The starting design is a nanobody that lies against a mostly helical patch of a CopG family transcriptional regulator, using its framework as well as its CDR loops.

Target sequence: MNRKIGIVGIIVAERNKNAPLVNQILSEHAEIILARMGIPQKETDTGFISLFVEGNTDRIGSLTGKLGMIKGVTVKSLLISEKEKK

Starting nanobody: EVQLVESGGGQVETGGSLRLSCQASGSLSDLQGVAWFRQRPGKEREFVATIRISDGITTYGSSVKGRFTISRDNAKSTVYLQMNSLKPEDTAVYYCYALSDSGPSWGQGTQVTVSS

The predicted pose of the binder on its target:
């Protein structure tokens, strides 16, 4: 089982420019996103998004990989493997 | 908007190599990034590799890291996936994916079959 649970942190520079594409990618991955919190920093046109995620490694990799394509977007994750039951 | 055409798929023996190509309809400089995904039999489409166009930074799925390499040729508007040390579990339809400011685009896919 390649299932993971954890958090994904996203820093969105040039938020007015980048937010639509970031939000589209988040919407595409709604099934692995358990919770979302966003904090804008209007003075620097920057946003911070925190996600609680649960899903297989490939779906989480899709999310972080696609977000990481965007110039000005930084993505970091902290994930724990789910243990298999006996 | 962006049209993507994959090529280079086929049948190869375990341990072999293939190079997939994804040609984009416009300049790669119009894209944020290009990626490869694959769909193995009976499974959901899964992440393989990405390249960010602005600076060339690449990322890889854990099952392919060290064996696959994503690269690009800006002059040909083409992104490649070099697949080495192929295994039967790499058998899948491989899809090219491009992200532009207007959103994502997908290719139609190319079949890769790795025989034991």
């Amino acid at each position: 089982m390649n299932r993971k649970i954890g958090i994904v942190g996203i820093i969105v520079a040039e938020r007015n420019k980048n937010a639509p594409l970031v939000n589209q990618i988040l919407s595409e991955h709604a099934e692995i996103i358990l919770a979302r919190m966003g904090i804008p920093q209007k003075e620097t046109d920057t946003g911070f998004i925190s996600l609680f995620v649960e899903g297989n490694t490939d779906r989480i990799g899709s999310l972080t990989g696609k977000l990481g394509m965007i110039k000005g977007v930084t993505v970091k994750s902290l994930l724990i493997s789910e243990k298999e039951k006996k | 908007e962006v049209q993507l055409v994959e090529s280079g798929g086929g049948q190869v023996e375990t341990g072999g190599s293939l190079r997939l190509s994804c040609q984009a309809s416009g300049s790669l400089s119009d894209l944020q990034g290009v990626a490869w995904f694959r769909q193995r039999p009976g499974k959901e489409r899964e992440f393989v590799a990405t390249i960010r166009i602005s600076d060339g930074i690449t990322t890889y799925g854990s099952s392919v890291k060290g064996r696959f390499t994503i690269s690009r040729d800006n002059a040909k508007s083409t992104v490649y996936l070099q697949m080495n040390s192929l295994k039967p579990e790499d058998t899948a339809v491989y899809y090219c994916y491009a992200l532009s400011d207007s959103g994502p685009s997908w290719g139609q896919g190319t079949q890769v079959t790795v025989s034991s």

No affinity measurements back this account; structures and outcomes are all predictions. Residues are numbered sequentially along each chain, not by an antibody scheme.

Target M69 sits in the middle of the site, surrounded by the nanobody's T50 and R52 from CDR2 and Y97 and L99 from CDR3. L99 also reaches a hydrophobic patch formed by target L21, I25 and I70. Framework residues F37 and F47 rest on the target helix around S62, while binder Q32 and R52 hydrogen-bond to the target backbone at K71 and G68, respectively.

The first variant pairs S54T in CDR2 with P104V in CDR3 and underperforms the start by a wide margin in silico. S54 lies against target K71, and P104 grazes target Q24 and E28. Both replacements are beta-branched, and valine also removes proline's backbone constraint. The variant has no reliable binding pose, and either substitution could be responsible.

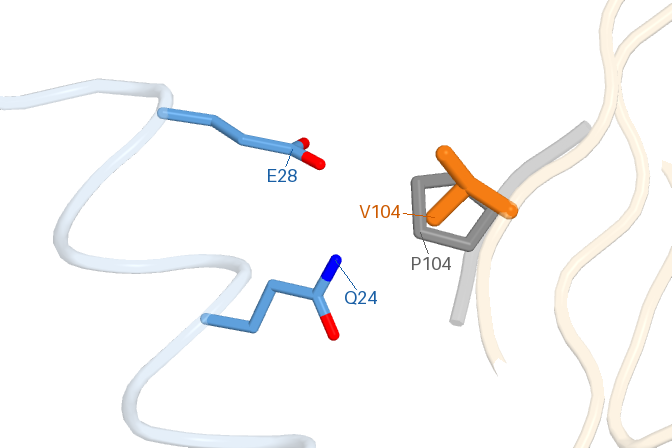
P104V near target Q24 and E28, overlaid on the earlier pose, with the old side chain gray, the new one orange and target residues blue. The close-ups each come from a single predicted structure, whose polar contacts are dashed; the description keeps to bonds found in a majority of the models.

Y97W, in CDR3, underperforms the starting design. The tyrosine lies against target K66 and M69, whose long side chains suit an aromatic face. With tryptophan the nanobody cannot be placed confidently, perhaps because the larger ring is hard to fit among its present neighbours.

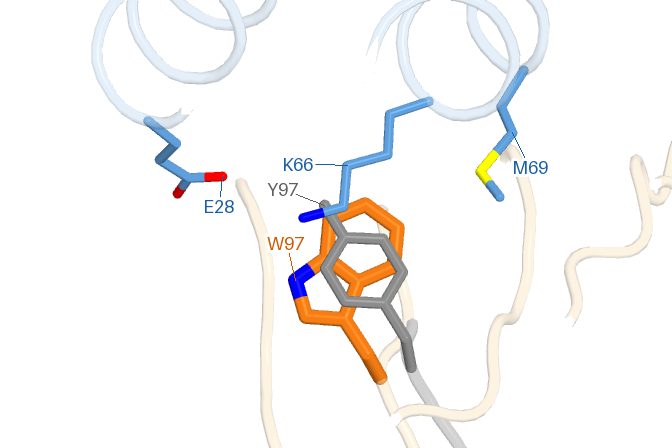
Y97W with target E28, K66 and M69.

Making L99I in CDR3 also gives a variant that underperforms the start. Leucine contacts target L21, I25, M69 and I70; isoleucine is similarly hydrophobic but branches closer to the backbone. Its pose is uncertain, so the contacts do not explain the loss.

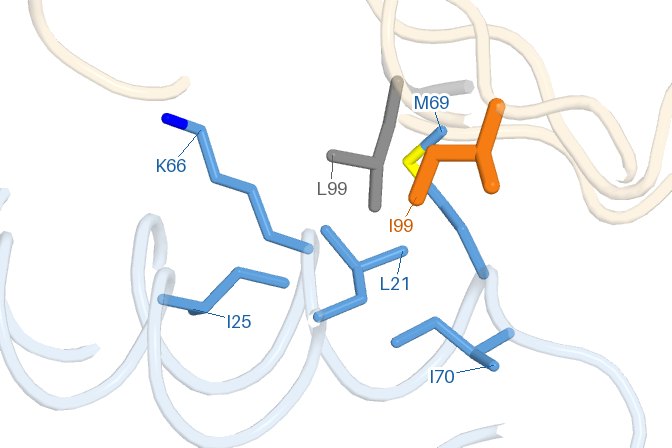
L99I among target L21, I25, K66, M69 and I70.

With G33I in CDR1, the nanobody underperforms severely in silico. G33 only brushes target M69, and adding a hydrophobic side chain leaves no dependable pose. There may be no room for it, or the loop may need glycine's flexibility.

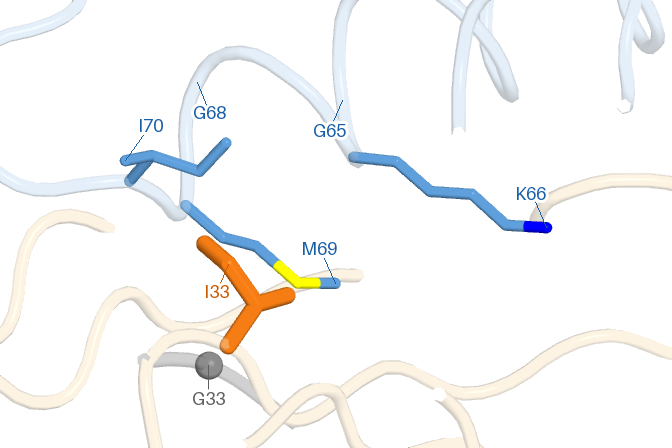
G33I overlaid on the earlier pose, near target G68, M69 and I70.

The CDR3 substitution Y97F underperforms the start by a large margin. Phenylalanine keeps the ring that meets target K66 and M69, yet the docking becomes uncertain. This suggests that the hydroxyl matters, although the contacts reveal no hydrogen-bond partner for it on the target.

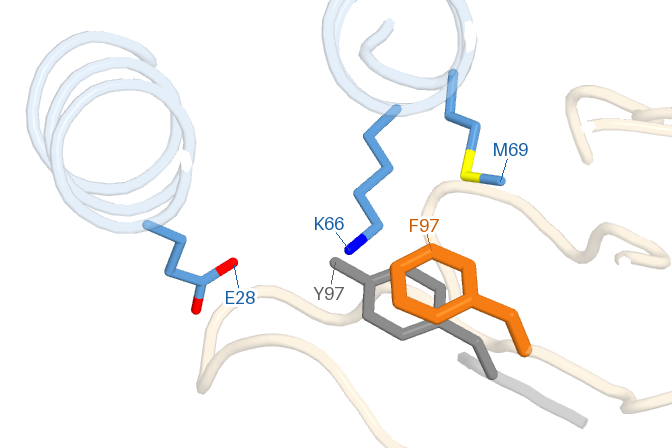
Y97F beside target E28, K66 and M69.

Together, G33L in CDR1 and R52V in CDR2 greatly underperform. Valine cannot reproduce the arginine's hydrogen bond to the target G68 backbone and has less reach toward M69, while leucine adds bulk where glycine has none. Either could account for the lack of a convincing pose.

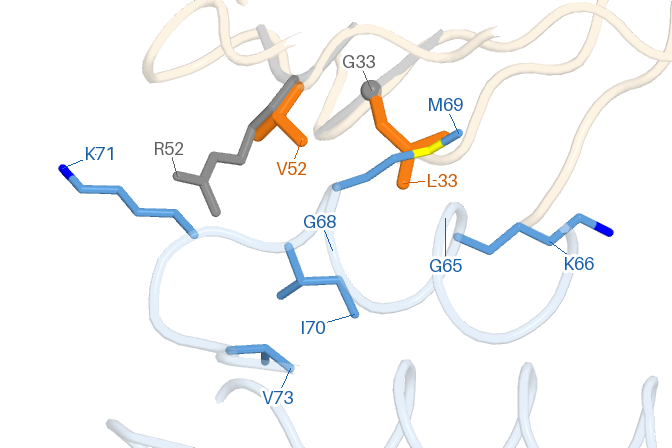
G33L and R52V overlaid on the earlier pose, with target G68, M69, I70 and V73.

A variant carrying Y97L and S102D, both in CDR3, underperforms heavily in silico. It removes the aromatic ring from target K66 and M69 and puts a negative charge where serine skims target Q24. No clear binding mode emerges, and the two effects cannot be separated.

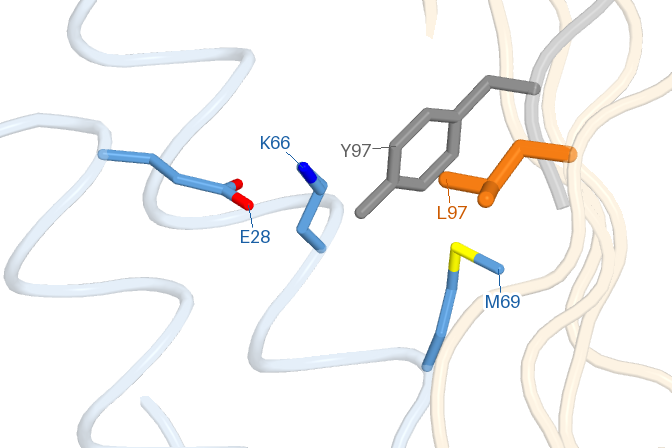
Y97L with target E28, K66 and M69.

Combining Q32S in CDR1 with D101L in CDR3 yields a design that underperforms the start. Q32 touches target I70 and hydrogen-bonds to the K71 backbone, which serine may be too short to reach. D101 has no persistent target contact, but with the new pose unresolved its replacement cannot be assumed harmless.

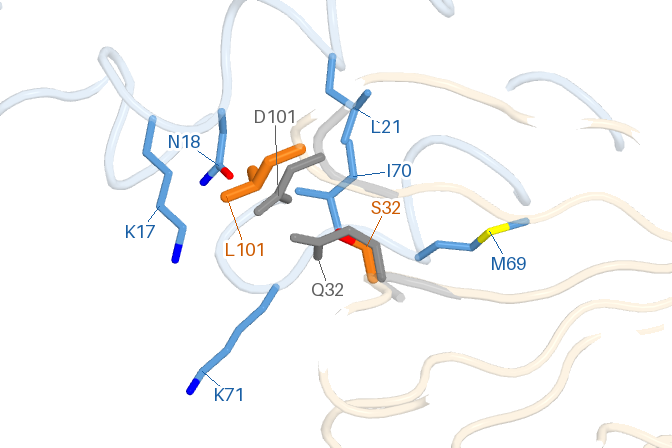
Q32S and D101L near target N18, L21, I70 and K71.

G33Q, in CDR1, strongly underperforms. The glycine's glancing contact with target M69 again gives way to an unreliable pose. Since polar glutamine and hydrophobic isoleucine both do poorly, size or backbone geometry is a likelier cause than polarity.

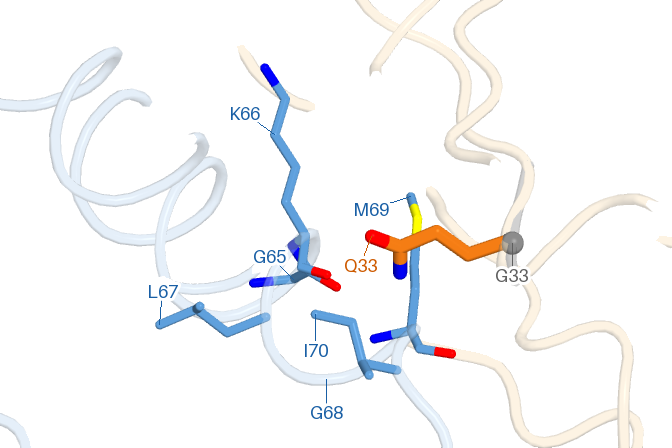
G33Q overlaid on the earlier pose, beside target G65 through I70.

With A35L in CDR1, the variant underperforms the starting design by a long way. Alanine just reaches target M69, and leucine leaves the complex poorly defined. The larger side chain plausibly crowds the space around the methionine.

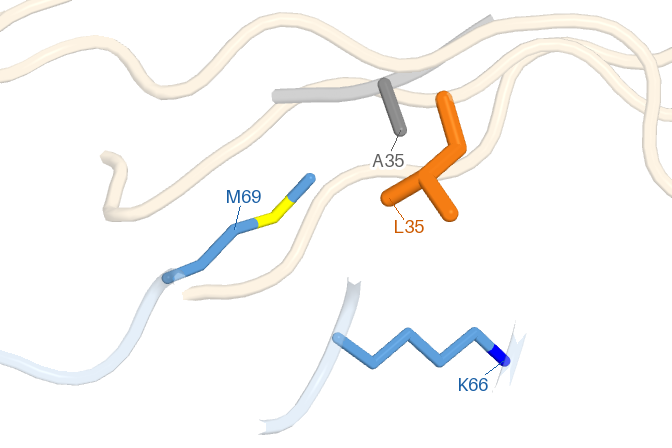
A35L next to target K66 and M69.

T50G, in CDR2, outperforms the start by a wide margin in silico. Threonine lies against target G65 and M69, whereas glycine makes no lasting contact, and binder A35 now settles against M69. Removing the side chain may let the target helix seat more snugly, which would mean that the threonine contact was more obstacle than help. T50G is carried forward as the best design so far.

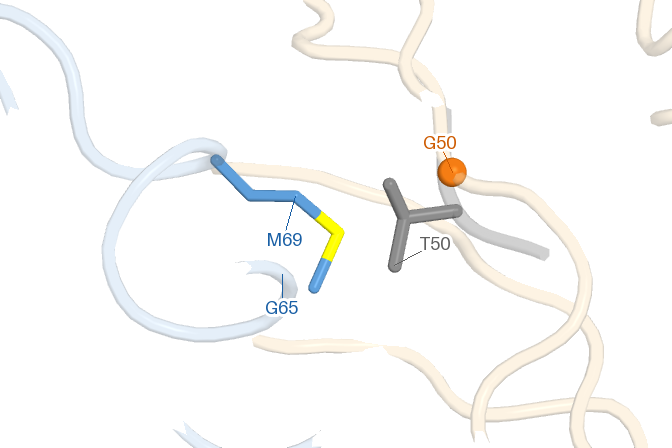
T50G facing target G65 and M69.

Adding I57K in CDR2 leaves the variant level with the best design so far. Neither isoleucine nor lysine engages the target consistently, which probably explains why so different a side chain is tolerated. The substitution is not kept.

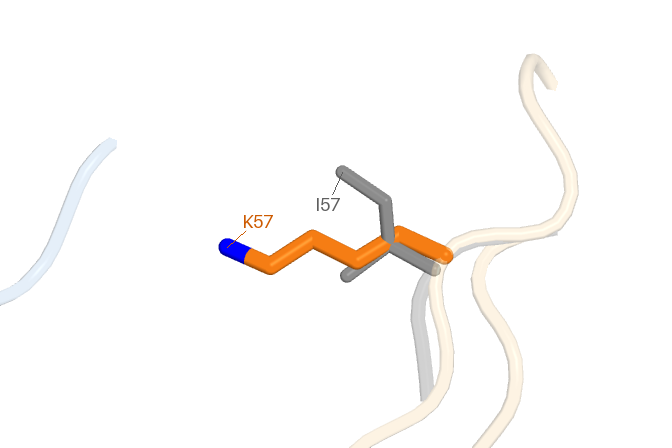
I57K, with no target residue near enough to draw.

The CDR2 substitution R52K greatly underperforms the T50G design. In that design, the arginine lies along target M69 and hydrogen-bonds to the backbone of G68 and V73. Lysine preserves the charge but gives no trustworthy pose, so the site appears to need the reach and multiple donors of the guanidinium group.

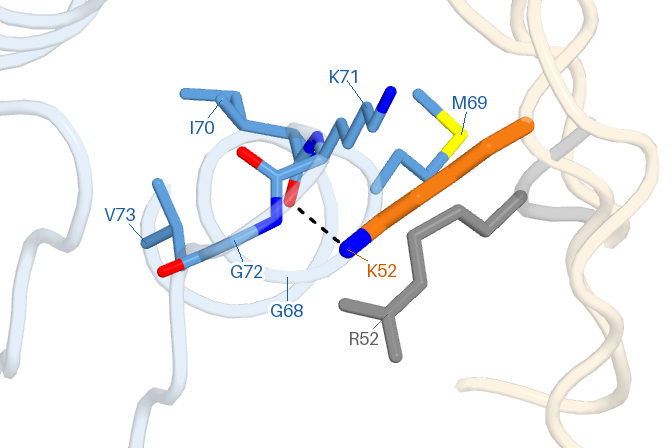
R52K alongside target G68 through V73.

On the T50G background, Y97W in CDR3 outperforms the best design so far in silico. Tryptophan contacts target K66 and M69 as tyrosine does, while binder A35 and L99 lose their packing against M69. The same substitution hurts when T50 is present, so glycine there may provide the room the broader ring needs. The design now carries T50G and Y97W.

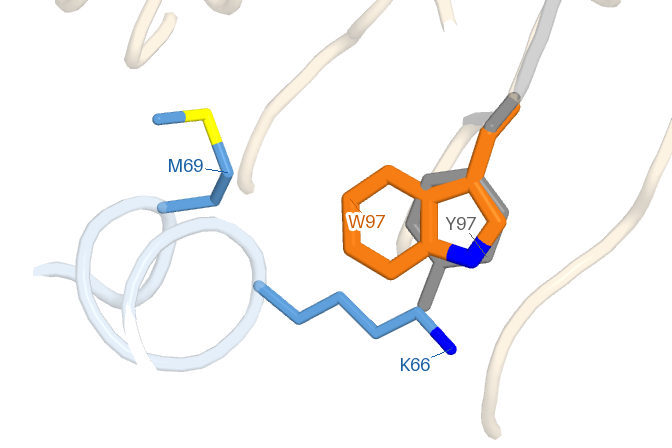
Y97W against target K66 and M69.

Introducing I51L in CDR2 together with L99I in CDR3 produces a variant that outperforms that design. Position 51 only brushes target M69 before and after, and I99 keeps leucine's contacts with target L21, I25 and I70. Binder R52 also regains its hydrogen bond to the target V73 backbone, which comes and goes between designs. A subtle repacking is plausible, but neither substitution can be credited alone, particularly as L99I by itself weakens the start in the predictions. Both are kept.

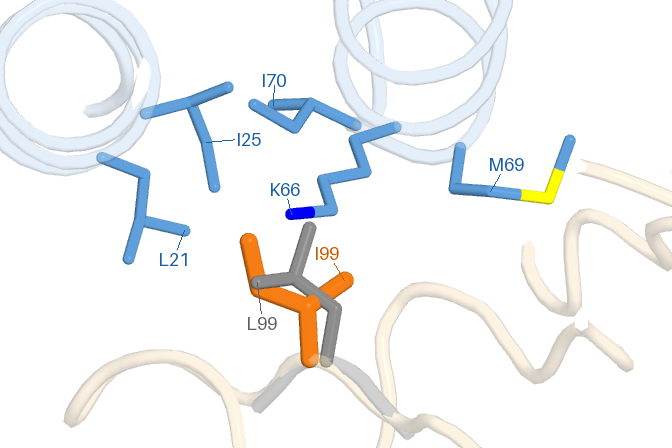
L99I with target L21, I25, K66, M69 and I70.

D101P, in CDR3, performs on a par with the best design so far in silico. Proline, like aspartate, only grazes target L21. Binder I99 gains a contact with target M69, but this brings no evident benefit, and D101 stays.

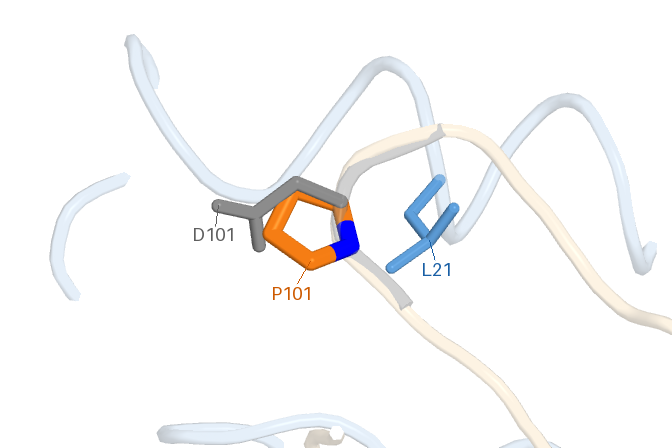
D101P near target L21.

The best design overall carries T50G, I51L, Y97W and L99I, and it far outperforms the start in silico, with a confidently predicted interface.

Final nanobody: EVQLVESGGGQVETGGSLRLSCQASGSLSDLQGVAWFRQRPGKEREFVAGLRISDGITTYGSSVKGRFTISRDNAKSTVYLQMNSLKPEDTAVYYCWAISDSGPSWGQGTQVTVSS

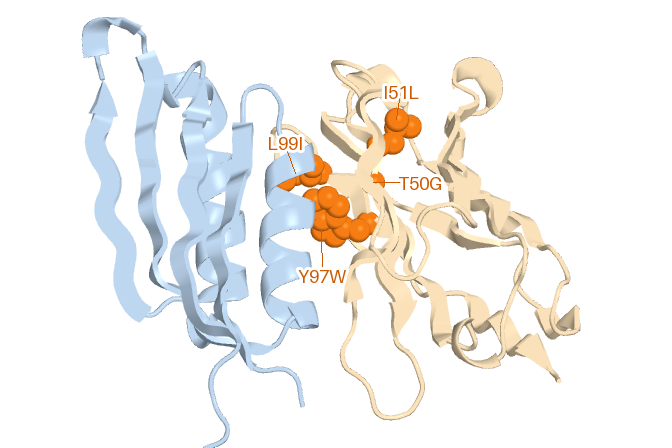
The final complex, with the target pale blue, the nanobody pale orange and side chains that differ from the start as orange spheres.

The predictions favor a binder that leaves room for target M69 and grips the backbone beside it. That means glycine at binder positions 33 and 50, a small residue at 35, and arginine at 52, which in the final model hydrogen-bonds to the target backbone at G68, I70 and V73. Binder Q32 extends that grip to K71. Position 97 does best with tryptophan against target K66 and M69, provided that position 50 has been cleared, and position 99 suits a branched hydrophobic residue facing target L21, I25 and I70, with isoleucine favored here in company with L51.

Around this core, binder F37 and F47 cover the target helix, S54 and P104 meet target K71 and Q24, and E44 forms a salt bridge with target R59 and a hydrogen bond with N56. Binder E46 remains near the like-charged target D58, though the framework positions are all untested. The changes to avoid are bulk at 33 or 35, lysine at 52 and, at least in the starting background, phenylalanine at 97. A substitution that underperforms early can still be worth revisiting once its neighbours have changed.